# Fitting a minibinder to a STAS domain protein

The surface covered by this minibinder belongs to a STAS domain-containing protein from Synechococcaceae. It spans a helix, the loop after it and a short strand, mixing hydrophobic side chains with charged ones.

Target sequence: MGRNDADASKKDGGSMRESHNSGISITKVQGILLVTMQPDLDSDQFRDLTTLLGEKVAKDRPKAVVLDFSTVQLLSHSEYERIYSMLLSLHLLGPQVAISNLCREVVLYLAESEAIHPEIRFFLGIEDAMQHFSAEGASSHGR

Starting binder: MSILKNLDSLAAMYKAIQLNQDVGKLSKKEAEERGKAILKSVKDPEDKKKLKRIVKRILKRFDKQ

Backbone model:
């Protein structure tokens, strides 16, 4: 049986992760999938990412998916729209969806446009997103 | 570094986006109070000027509900 559960938490700590996904970091913390984006993804890479995240969402059933853009200094309008479409497809699978650390130029563009949808949340940083989604779960029974 | 001066402006932009997402879900009074809080949180005069324009446009959308 799963004795020593401390060892169970080390399941893949030593496993190699040199596969073709090495440019994208996906970590699950407190029921939240944190995805560290990389700059300059092309259309095929976005499609592969969407497929990978869809599989992770179906398997792990997180309460939220957060795309973090702290490593992305520039993001074109068309790149943003691809990200938006990906998040909508993930949202249909059940989780809340959010973006953190979006660069200033895109944030300004979004604030001036009508493109903002209520299905997607925007956070300044990962900490804000974590606090938001953790509080949502805790408040159900955590008086 | 002094880059941290722009963090309040960026946070305010996120709050403006969130206010826009709440059109049709808040009373006009609630939206106006949020707009005031957003603008009060911004120190840089250039950023505040842009934020004022953005918040004004969002609040007009609450007039149409």
């Amino acid at each position: 049986m799963g004795r020593n559960d401390a060892d169970a938490s080390k399941k893949d700590g030593g496993s190699m992760r040199e596969s073709h996904n090495s440019g994208i970091s996906i970590t699950k913390v407190q029921g939240i999938l944190l995805v560290t984006m990389q700059p300059d993804l092309d259309s095929d890479q976005f499609r592969d990412l969407t497929t990978l995240l869809g599989e992770k969402v179906a398997k792990d059933r997180p309460k939220a998916v957060v795309l973090d853009f702290s490593t992305v200094q520039l993001l074109s309008h068309s790149e943003y729209e691809r990200i938006y479409s990906m998040l909508l497809s993930l949202h249909l699978l059940g989780p809340q969806v959010a973006i953190s650390n979006l660069c200033r130029e895109v944030v300004l563009y979004l604030a001036e446009s009508e493109a903002i949808h209520p299905e997607i949340r925007f956070f300044l940083g990962i900490e804000d997103a974590m606090q938001h989604f953790s509080a949502e779960g805790a408040s159900s029974h955590g008086r | 570094m002094s880059i941290l001066k722009n963090l309040d402006s960026l946070a305010a932009m996120y709050k403006a986006i969130q206010l826009n997402q709440d059109v049709g879900k808040l009373s006009k009074k609630e939206a106006e109070e949020r707009g005031k809080a957003i603008l009060k949180s911004v120190k840089d005069p250039e950023d505040k000027k842009k934020l004022k324009r953005i918040v004004k446009r969002i609040l007009k959308r609450f007039d149409k509900q």

The structures and binding outcomes here all come from computation, and no experiment supports them.

The binder has 65 residues, so every residue numbered above that belongs to the target. Its first helix lies across the site, while its third meets the target around Ala111, Glu112 and Glu114. Each mutant is built from, and compared with, the best design so far, called the baseline.

## 1. L7Q and Y14M

In helix 1, Leu7 grazes Leu124. Tyr14 hydrogen-bonds to the Leu102 backbone and rests against Val107, Phe122, Phe123 and Leu124. What happens with glutamine and methionine in their places?

Result: Predicted affinity is higher, and this mutant becomes the baseline. Gln7 makes no lasting contact, and Met14 keeps only the two phenylalanines. A flexible nonpolar chain may settle more easily here, but the contacts alone do not explain the gain.

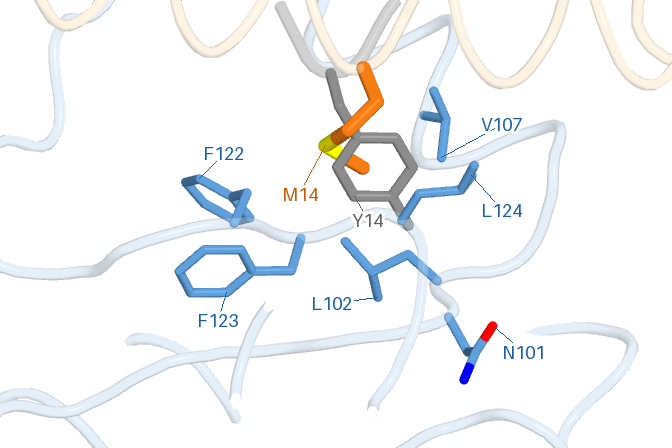
Y14M near target Val107, Phe122 and Phe123, with the old side chain gray, the new one orange and target residues blue. Only one of the repeated predictions is pictured each time, with dashes for its possible hydrogen bonds; the description keeps to bonds found in a majority of the models.

## 2. L4W and R57H

Leu4, in the binder's opening loop, touches Arg104 and Leu108, while Arg57 in helix 3 lies against Glu114. How do tryptophan and histidine compare?

Result: The pair is predicted to be very damaging, and no reliable binding arrangement emerges. Tryptophan may crowd the target helix, or the shorter, mostly neutral histidine may be a poor partner for Glu114.

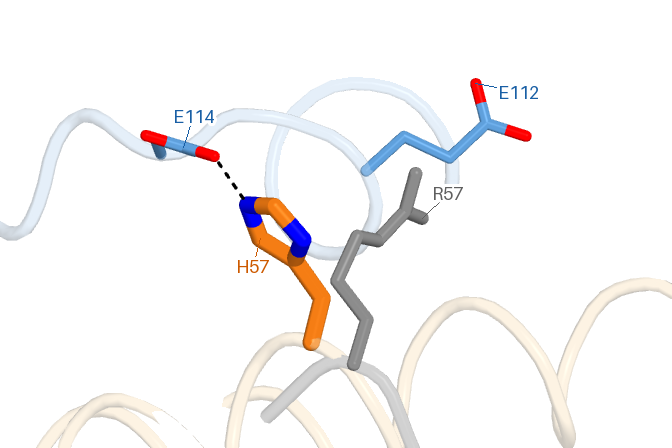
R57H beside target Glu112 and Glu114.

## 3. L4F, Q7A and L10P

Leu10 in helix 1 nestles against Arg104, Val107 and Leu124. Leu4 touches Arg104 and Leu108, and Gln7 has no steady partner. What follows from changing all three?

Result: Predicted binding is much weaker, with the binder's placement uncertain. Proline is the likeliest cause, since it lacks the backbone NH that a helix needs, though it is not tested alone.

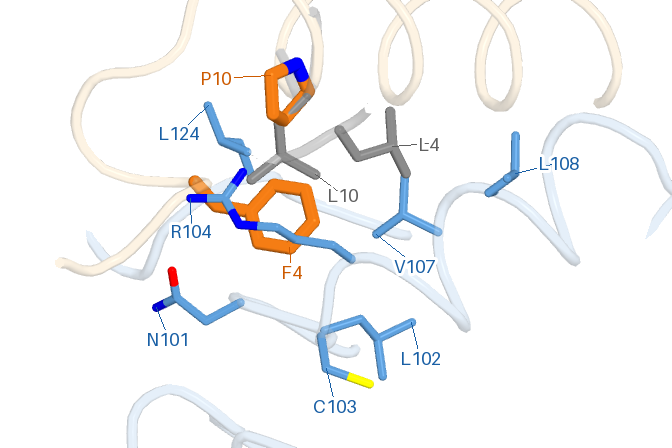
L4F and L10P, overlaid on the baseline pose, near target Arg104, Val107, Leu108 and Leu124.

## 4. A11F, R53Q and R57E

Ala11 in helix 1 just reaches Leu124. In helix 3, Arg53 has no regular contact and Arg57 meets Glu114. What comes of adding a ring and replacing both arginines?

Result: The predicted effect is strongly negative, and the model cannot settle on a complex. Glu57 would bring negative charge toward Glu112 and Glu114, and Phe11 may lack room.

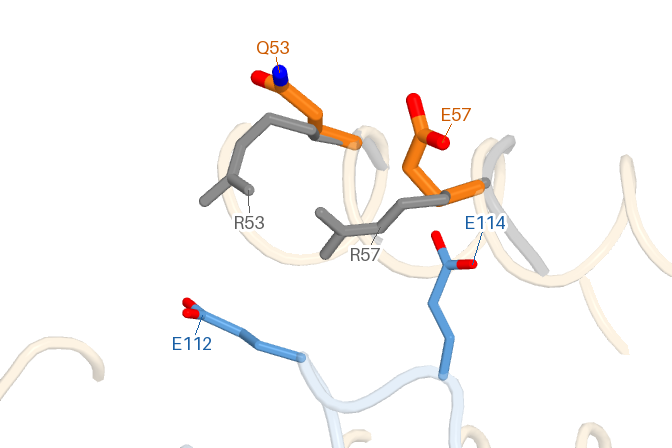
R57E and R53Q, overlaid on the baseline pose, with target Glu112 and Glu114.

## 5. K5P, A11M and Q21N

Lys5 in the opening loop brushes Arg104, as Ala11 does Leu124. Gln21 in helix 1 hydrogen-bonds to the backbone of His117 and Ile120 and touches Phe122. How does this trio fare?

Result: The mutant is predicted to bind far more weakly and has no dependable pose. Asparagine keeps the amide but is one carbon shorter, perhaps too short to reach the target loop. The other mutations may also contribute.

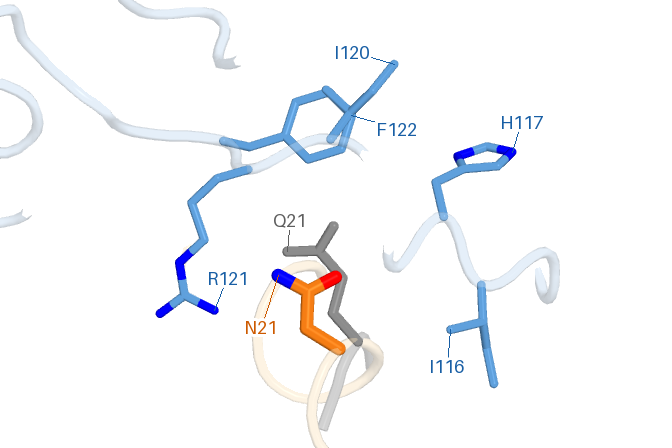
Q21N, overlaid on the baseline pose, near target His117, Ile120 and Phe122.

## 6. D22E and I54Y

Asp22 in helix 1 has no steady partner, while Ile54 in helix 3 sits against Ala111 and Glu112. What do two larger side chains do?

Result: Predicted affinity is far lower, and no convincing complex forms. Because D22E is a conservative change with no contact to lose, crowding by the tyrosine seems the better explanation.

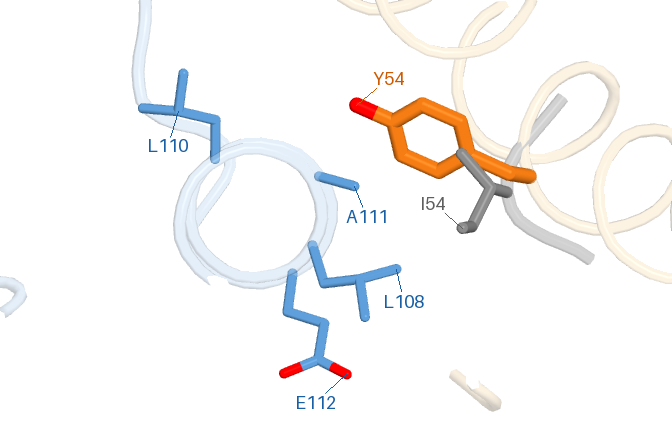
I54Y beside target Ala111 and Glu112.

## 7. M13Q, M14K and R57K

In helix 1, Met13 covers Val107, Leu108 and Ala111, and Met14 meets Phe122 and Phe123. Arg57 lies against Glu114. What if glutamine and two lysines take over?

Result: These mutations are predicted to be severely damaging, leaving the pose unresolved. Burying an amide and a charge against hydrophobic residues would cost them their contact with water, probably a larger penalty than exchanging arginine for lysine.

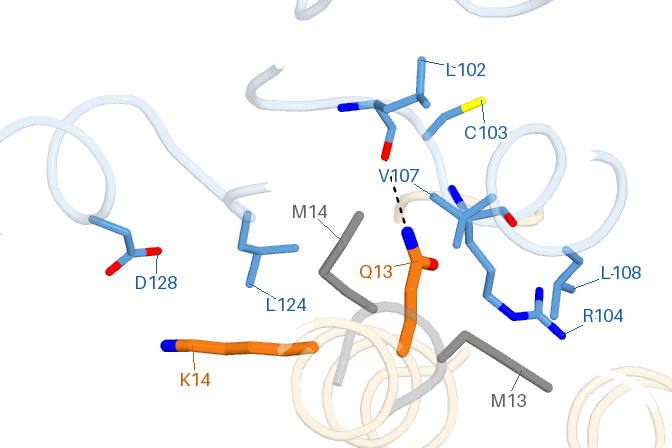
M13Q and M14K near target Val107, Leu108 and Leu124.

## 8. L10E, Q21R and R61E

Leu10 contacts Arg104, Val107 and Leu124, and Gln21 bonds to the target loop. Arg61 in helix 3 hydrogen-bonds to the Glu114 backbone and touches Ile116. How does altering the charge at all three play out?

Result: Predicted binding is far weaker, with no trustworthy placement. Glu10 could pair with Arg104 but would also face hydrophobic neighbours. Arg21 cannot accept a hydrogen bond as glutamine can, and Glu61 may repel Glu114.

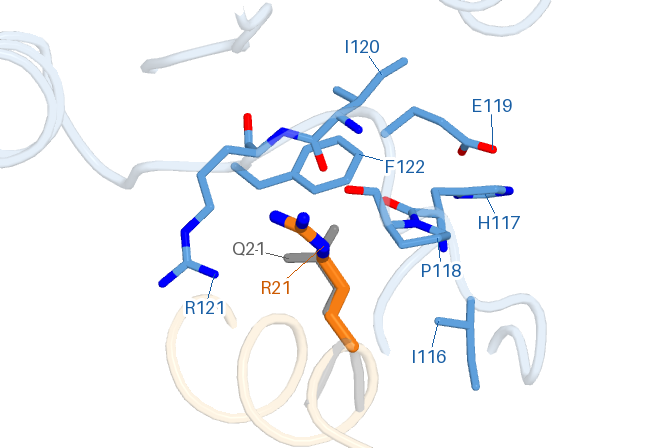
Q21R, overlaid on the baseline pose, near target His117, Ile120 and Phe122.

## 9. K5E and L10W

Lys5 makes glancing contact with Arg104, and Leu10 lies among Arg104, Val107 and Leu124. What is the effect of a reversed charge and a large ring?

Result: The predicted effect is sharply negative, and the binder finds no clear seat. Glutamate ought to suit a nearby arginine, so suspicion falls on the bulk of Trp10.

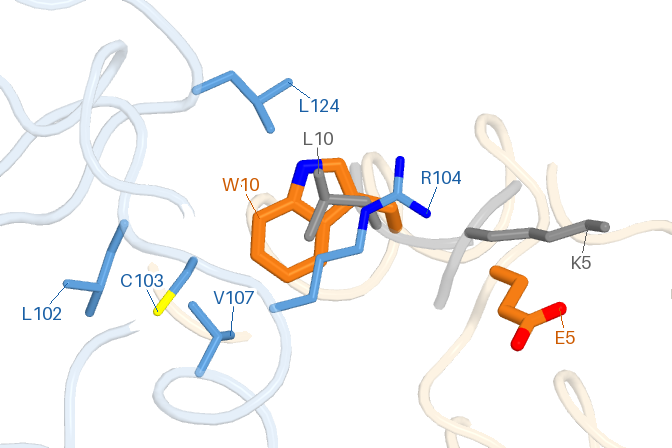
L10W and K5E near target Arg104, Val107 and Leu124.

## 10. M14Y and R61H

Met14 touches Phe122 and Phe123, while Arg61 reaches the Glu114 backbone and Ile116. What happens when tyrosine returns alongside a histidine?

Result: Predicted affinity is much lower. Tyr14 regains its original contacts, including the Leu102 hydrogen bond, but Leu10 loses Val107. His61 merely touches Glu114, giving up the backbone bond and Ile116. Losing arginine's reach may matter, although the two mutations cannot be separated.

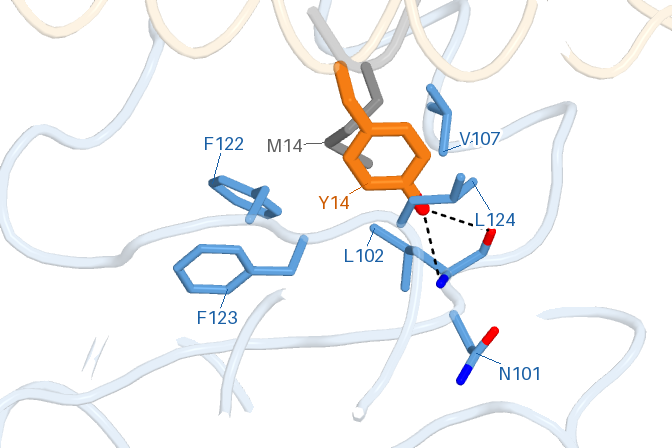
M14Y among target Leu102, Val107, Phe122, Phe123 and Leu124.

## 11. N6S, Q21E and D22Q

Neither Asn6, in the opening loop, nor Asp22 has a steady contact. Gln21 bonds to the backbone of His117 and Ile120. How do these polar exchanges fare?

Result: This mutant is predicted to bind much more weakly. Ser6 gains a backbone hydrogen bond with Arg104, Leu4 loses that residue, and Gln22 stays free. Glu21 only skims Ile120, Arg121 and Phe122, with both hydrogen bonds gone. Glutamate matches glutamine in length but cannot donate to backbone carbonyls, a plausible cause.

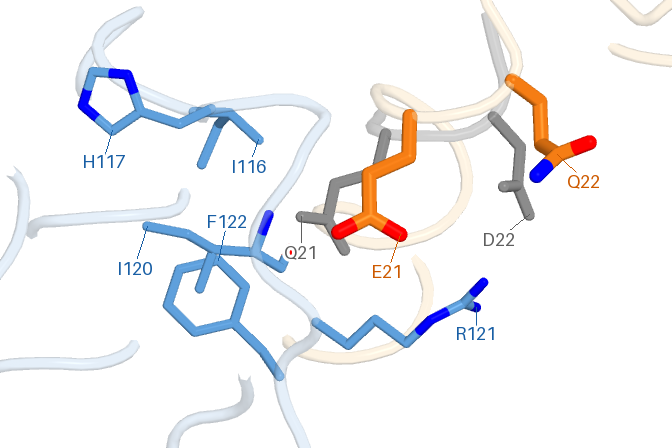
Q21E and D22Q near target His117, Ile120, Arg121 and Phe122.

## 12. M13F and K50Y

Met13 spans Val107, Leu108 and Ala111, and Lys50 in helix 3 also touches Leu108. What do two aromatic rings bring?

Result: The pair is predicted to be tolerated, with no clear gain, so the baseline stays. Phe13 keeps only Leu108. Tyr50 touches Leu108 and Glu112 and hydrogen-bonds to the latter, which Ile54 no longer contacts. Gains and losses may cancel.

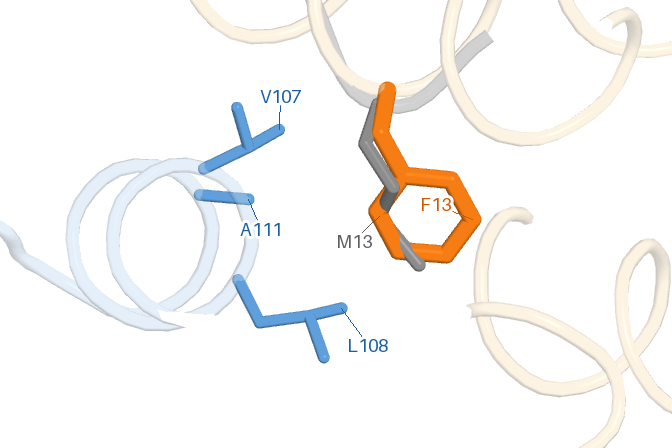
M13F beside target Val107, Leu108 and Ala111.

## 13. L10R and I17V

Leu10 meets Arg104, Val107 and Leu124. Two turns along helix 1, Ile17 sits among Val107, Leu110, Ala111 and Phe122. What do arginine and valine do here?

Result: Predicted binding is drastically weaker, and the pose is uncertain. Arg10 would put a positive charge beside Arg104 and hydrophobic residues, while Val17 may leave a gap.

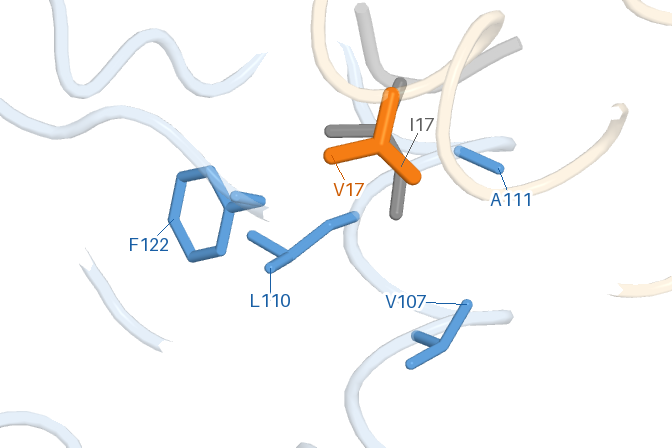
I17V among target Val107, Leu110, Ala111 and Phe122.

## 14. M13A, M14Y and V23L

Met13 covers Val107, Leu108 and Ala111, and Met14 meets the two phenylalanines. Val23, in the loop after helix 1, has no steady contact. How does redistributing the bulk work out?

Result: Predicted affinity is about unchanged, and the baseline is kept. Ala13 only grazes Val107 and Ala111, Tyr14 recovers its original contacts, and Leu23 stays unengaged. Asp22 gains a salt bridge with Arg121, which may offset the lost packing. Since tyrosine is accommodated here, R61H looks more suspect in mutant 10.

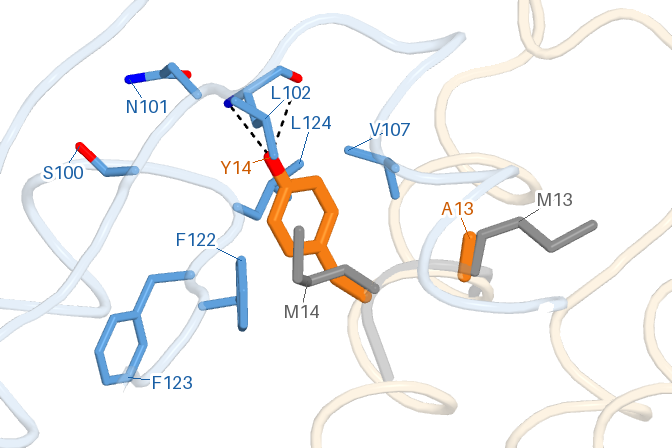
M14Y and M13A near target Leu102, Val107, Phe122 and Phe123.

## 15. N6D, I54V and R57F

Asn6 has no regular partner, Ile54 rests on Ala111 and Glu112, and Arg57 lies against Glu114. What follows from aspartate, valine and phenylalanine?

Result: The predicted effect is heavily negative, without a credible complex. Phe57 removes a positive charge beside an acidic patch, and Val54 may fill its space less well.

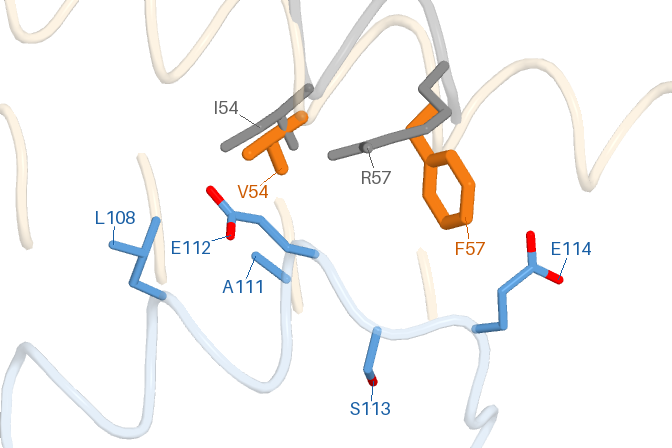
R57F and I54V near target Ala111, Glu112 and Glu114.

## 16. N6G, L10V and M14I

Asn6 makes no lasting contact, Leu10 touches Arg104, Val107 and Leu124, and Met14 touches Phe122 and Phe123. What comes of a glycine and two beta-branched side chains?

Result: The combination is predicted to be highly advantageous and becomes the baseline. Gly6 has no steady partner, and Val10 keeps Arg104 and Val107. Ile14 adds Val107 and Leu124 to the phenylalanines, while Ile17 loses Val107. The compact pair may seat the helix more snugly, though no single mutation can take the credit.

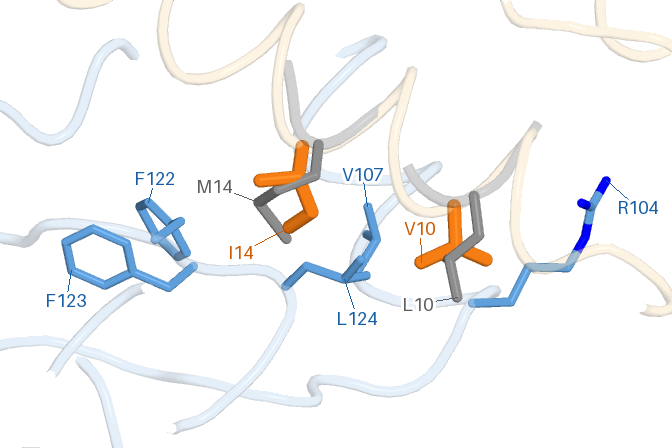
M14I and L10V against target Arg104, Val107, Phe122, Phe123 and Leu124.

## 17. Q7G, I14Y and N20S

In helix 1, Gln7 now brushes Leu124, and Asn20 skims the loop from Ser113 to Ile116. Ile14 contacts Val107, Phe122, Phe123 and Leu124. How does tyrosine fare with two smaller residues?

Result: Predicted binding is weaker, so the baseline stands. Tyr14 keeps those partners and adds the Leu102 hydrogen bond, and Arg57 gains a salt bridge with Glu114. However, Gly7 and Ser20 lose their light contacts, and Val10 loses Val107. The ring may disturb neighbouring packing, or glycine may loosen the helix.

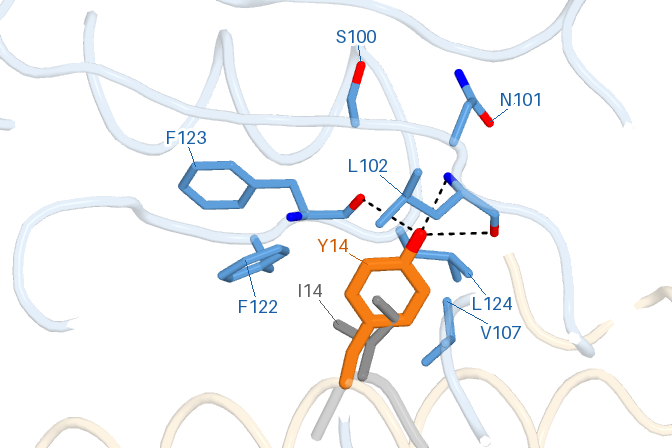
I14Y among target Leu102, Val107, Phe122, Phe123 and Leu124.

## What this target wants

The best design is mutant 16, carrying N6G, L7Q, L10V and Y14I relative to the start. It is predicted to bind far more tightly than the starting binder, with a confidently modelled interface.

Final binder: MSILKGQDSVAAMIKAIQLNQDVGKLSKKEAEERGKAILKSVKDPEDKKKLKRIVKRILKRFDKQ

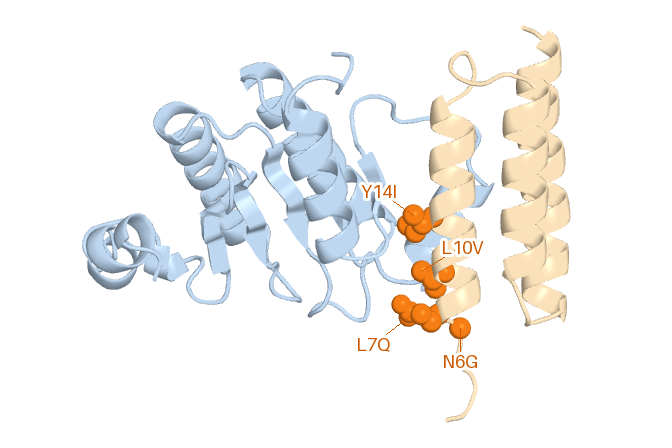
The final complex, with the target pale blue, the binder pale orange and side chains that differ from the start as orange spheres.

Because mutations came in groups, preferences at single positions are inferences. The predictions favor a hydrophobic stripe along helix 1, with Val10, Ile14 and Ile17 together covering the target's Val107, Leu110, Ala111, Phe122, Phe123 and Leu124, and a small Ala11 alongside. Position 13 appears more forgiving among nonpolar residues. Tyrosine can fit at 14, but its extra hydrogen bond never accompanies a predicted gain.

Beside the stripe, Gln18 bonds to the Phe122 backbone, and Gln21 to that of Ile116, His117 and Ile120. Glutamine's length and amide both seem important at 21. On helix 3, the predictions favor keeping Ile54 against Ala111 and Glu112, with Arg57 and Arg61 near the acidic patch. In the final model, Arg57 bonds to the Ala111 and Glu112 backbone, Arg61 touches Ile116, and Asp47 forms a salt bridge with Arg104.

The predictions argue against proline, charge or a large ring at 10, bulk at 11, lysine at 14, and replacing Gln21, Ile54 or either of those arginines.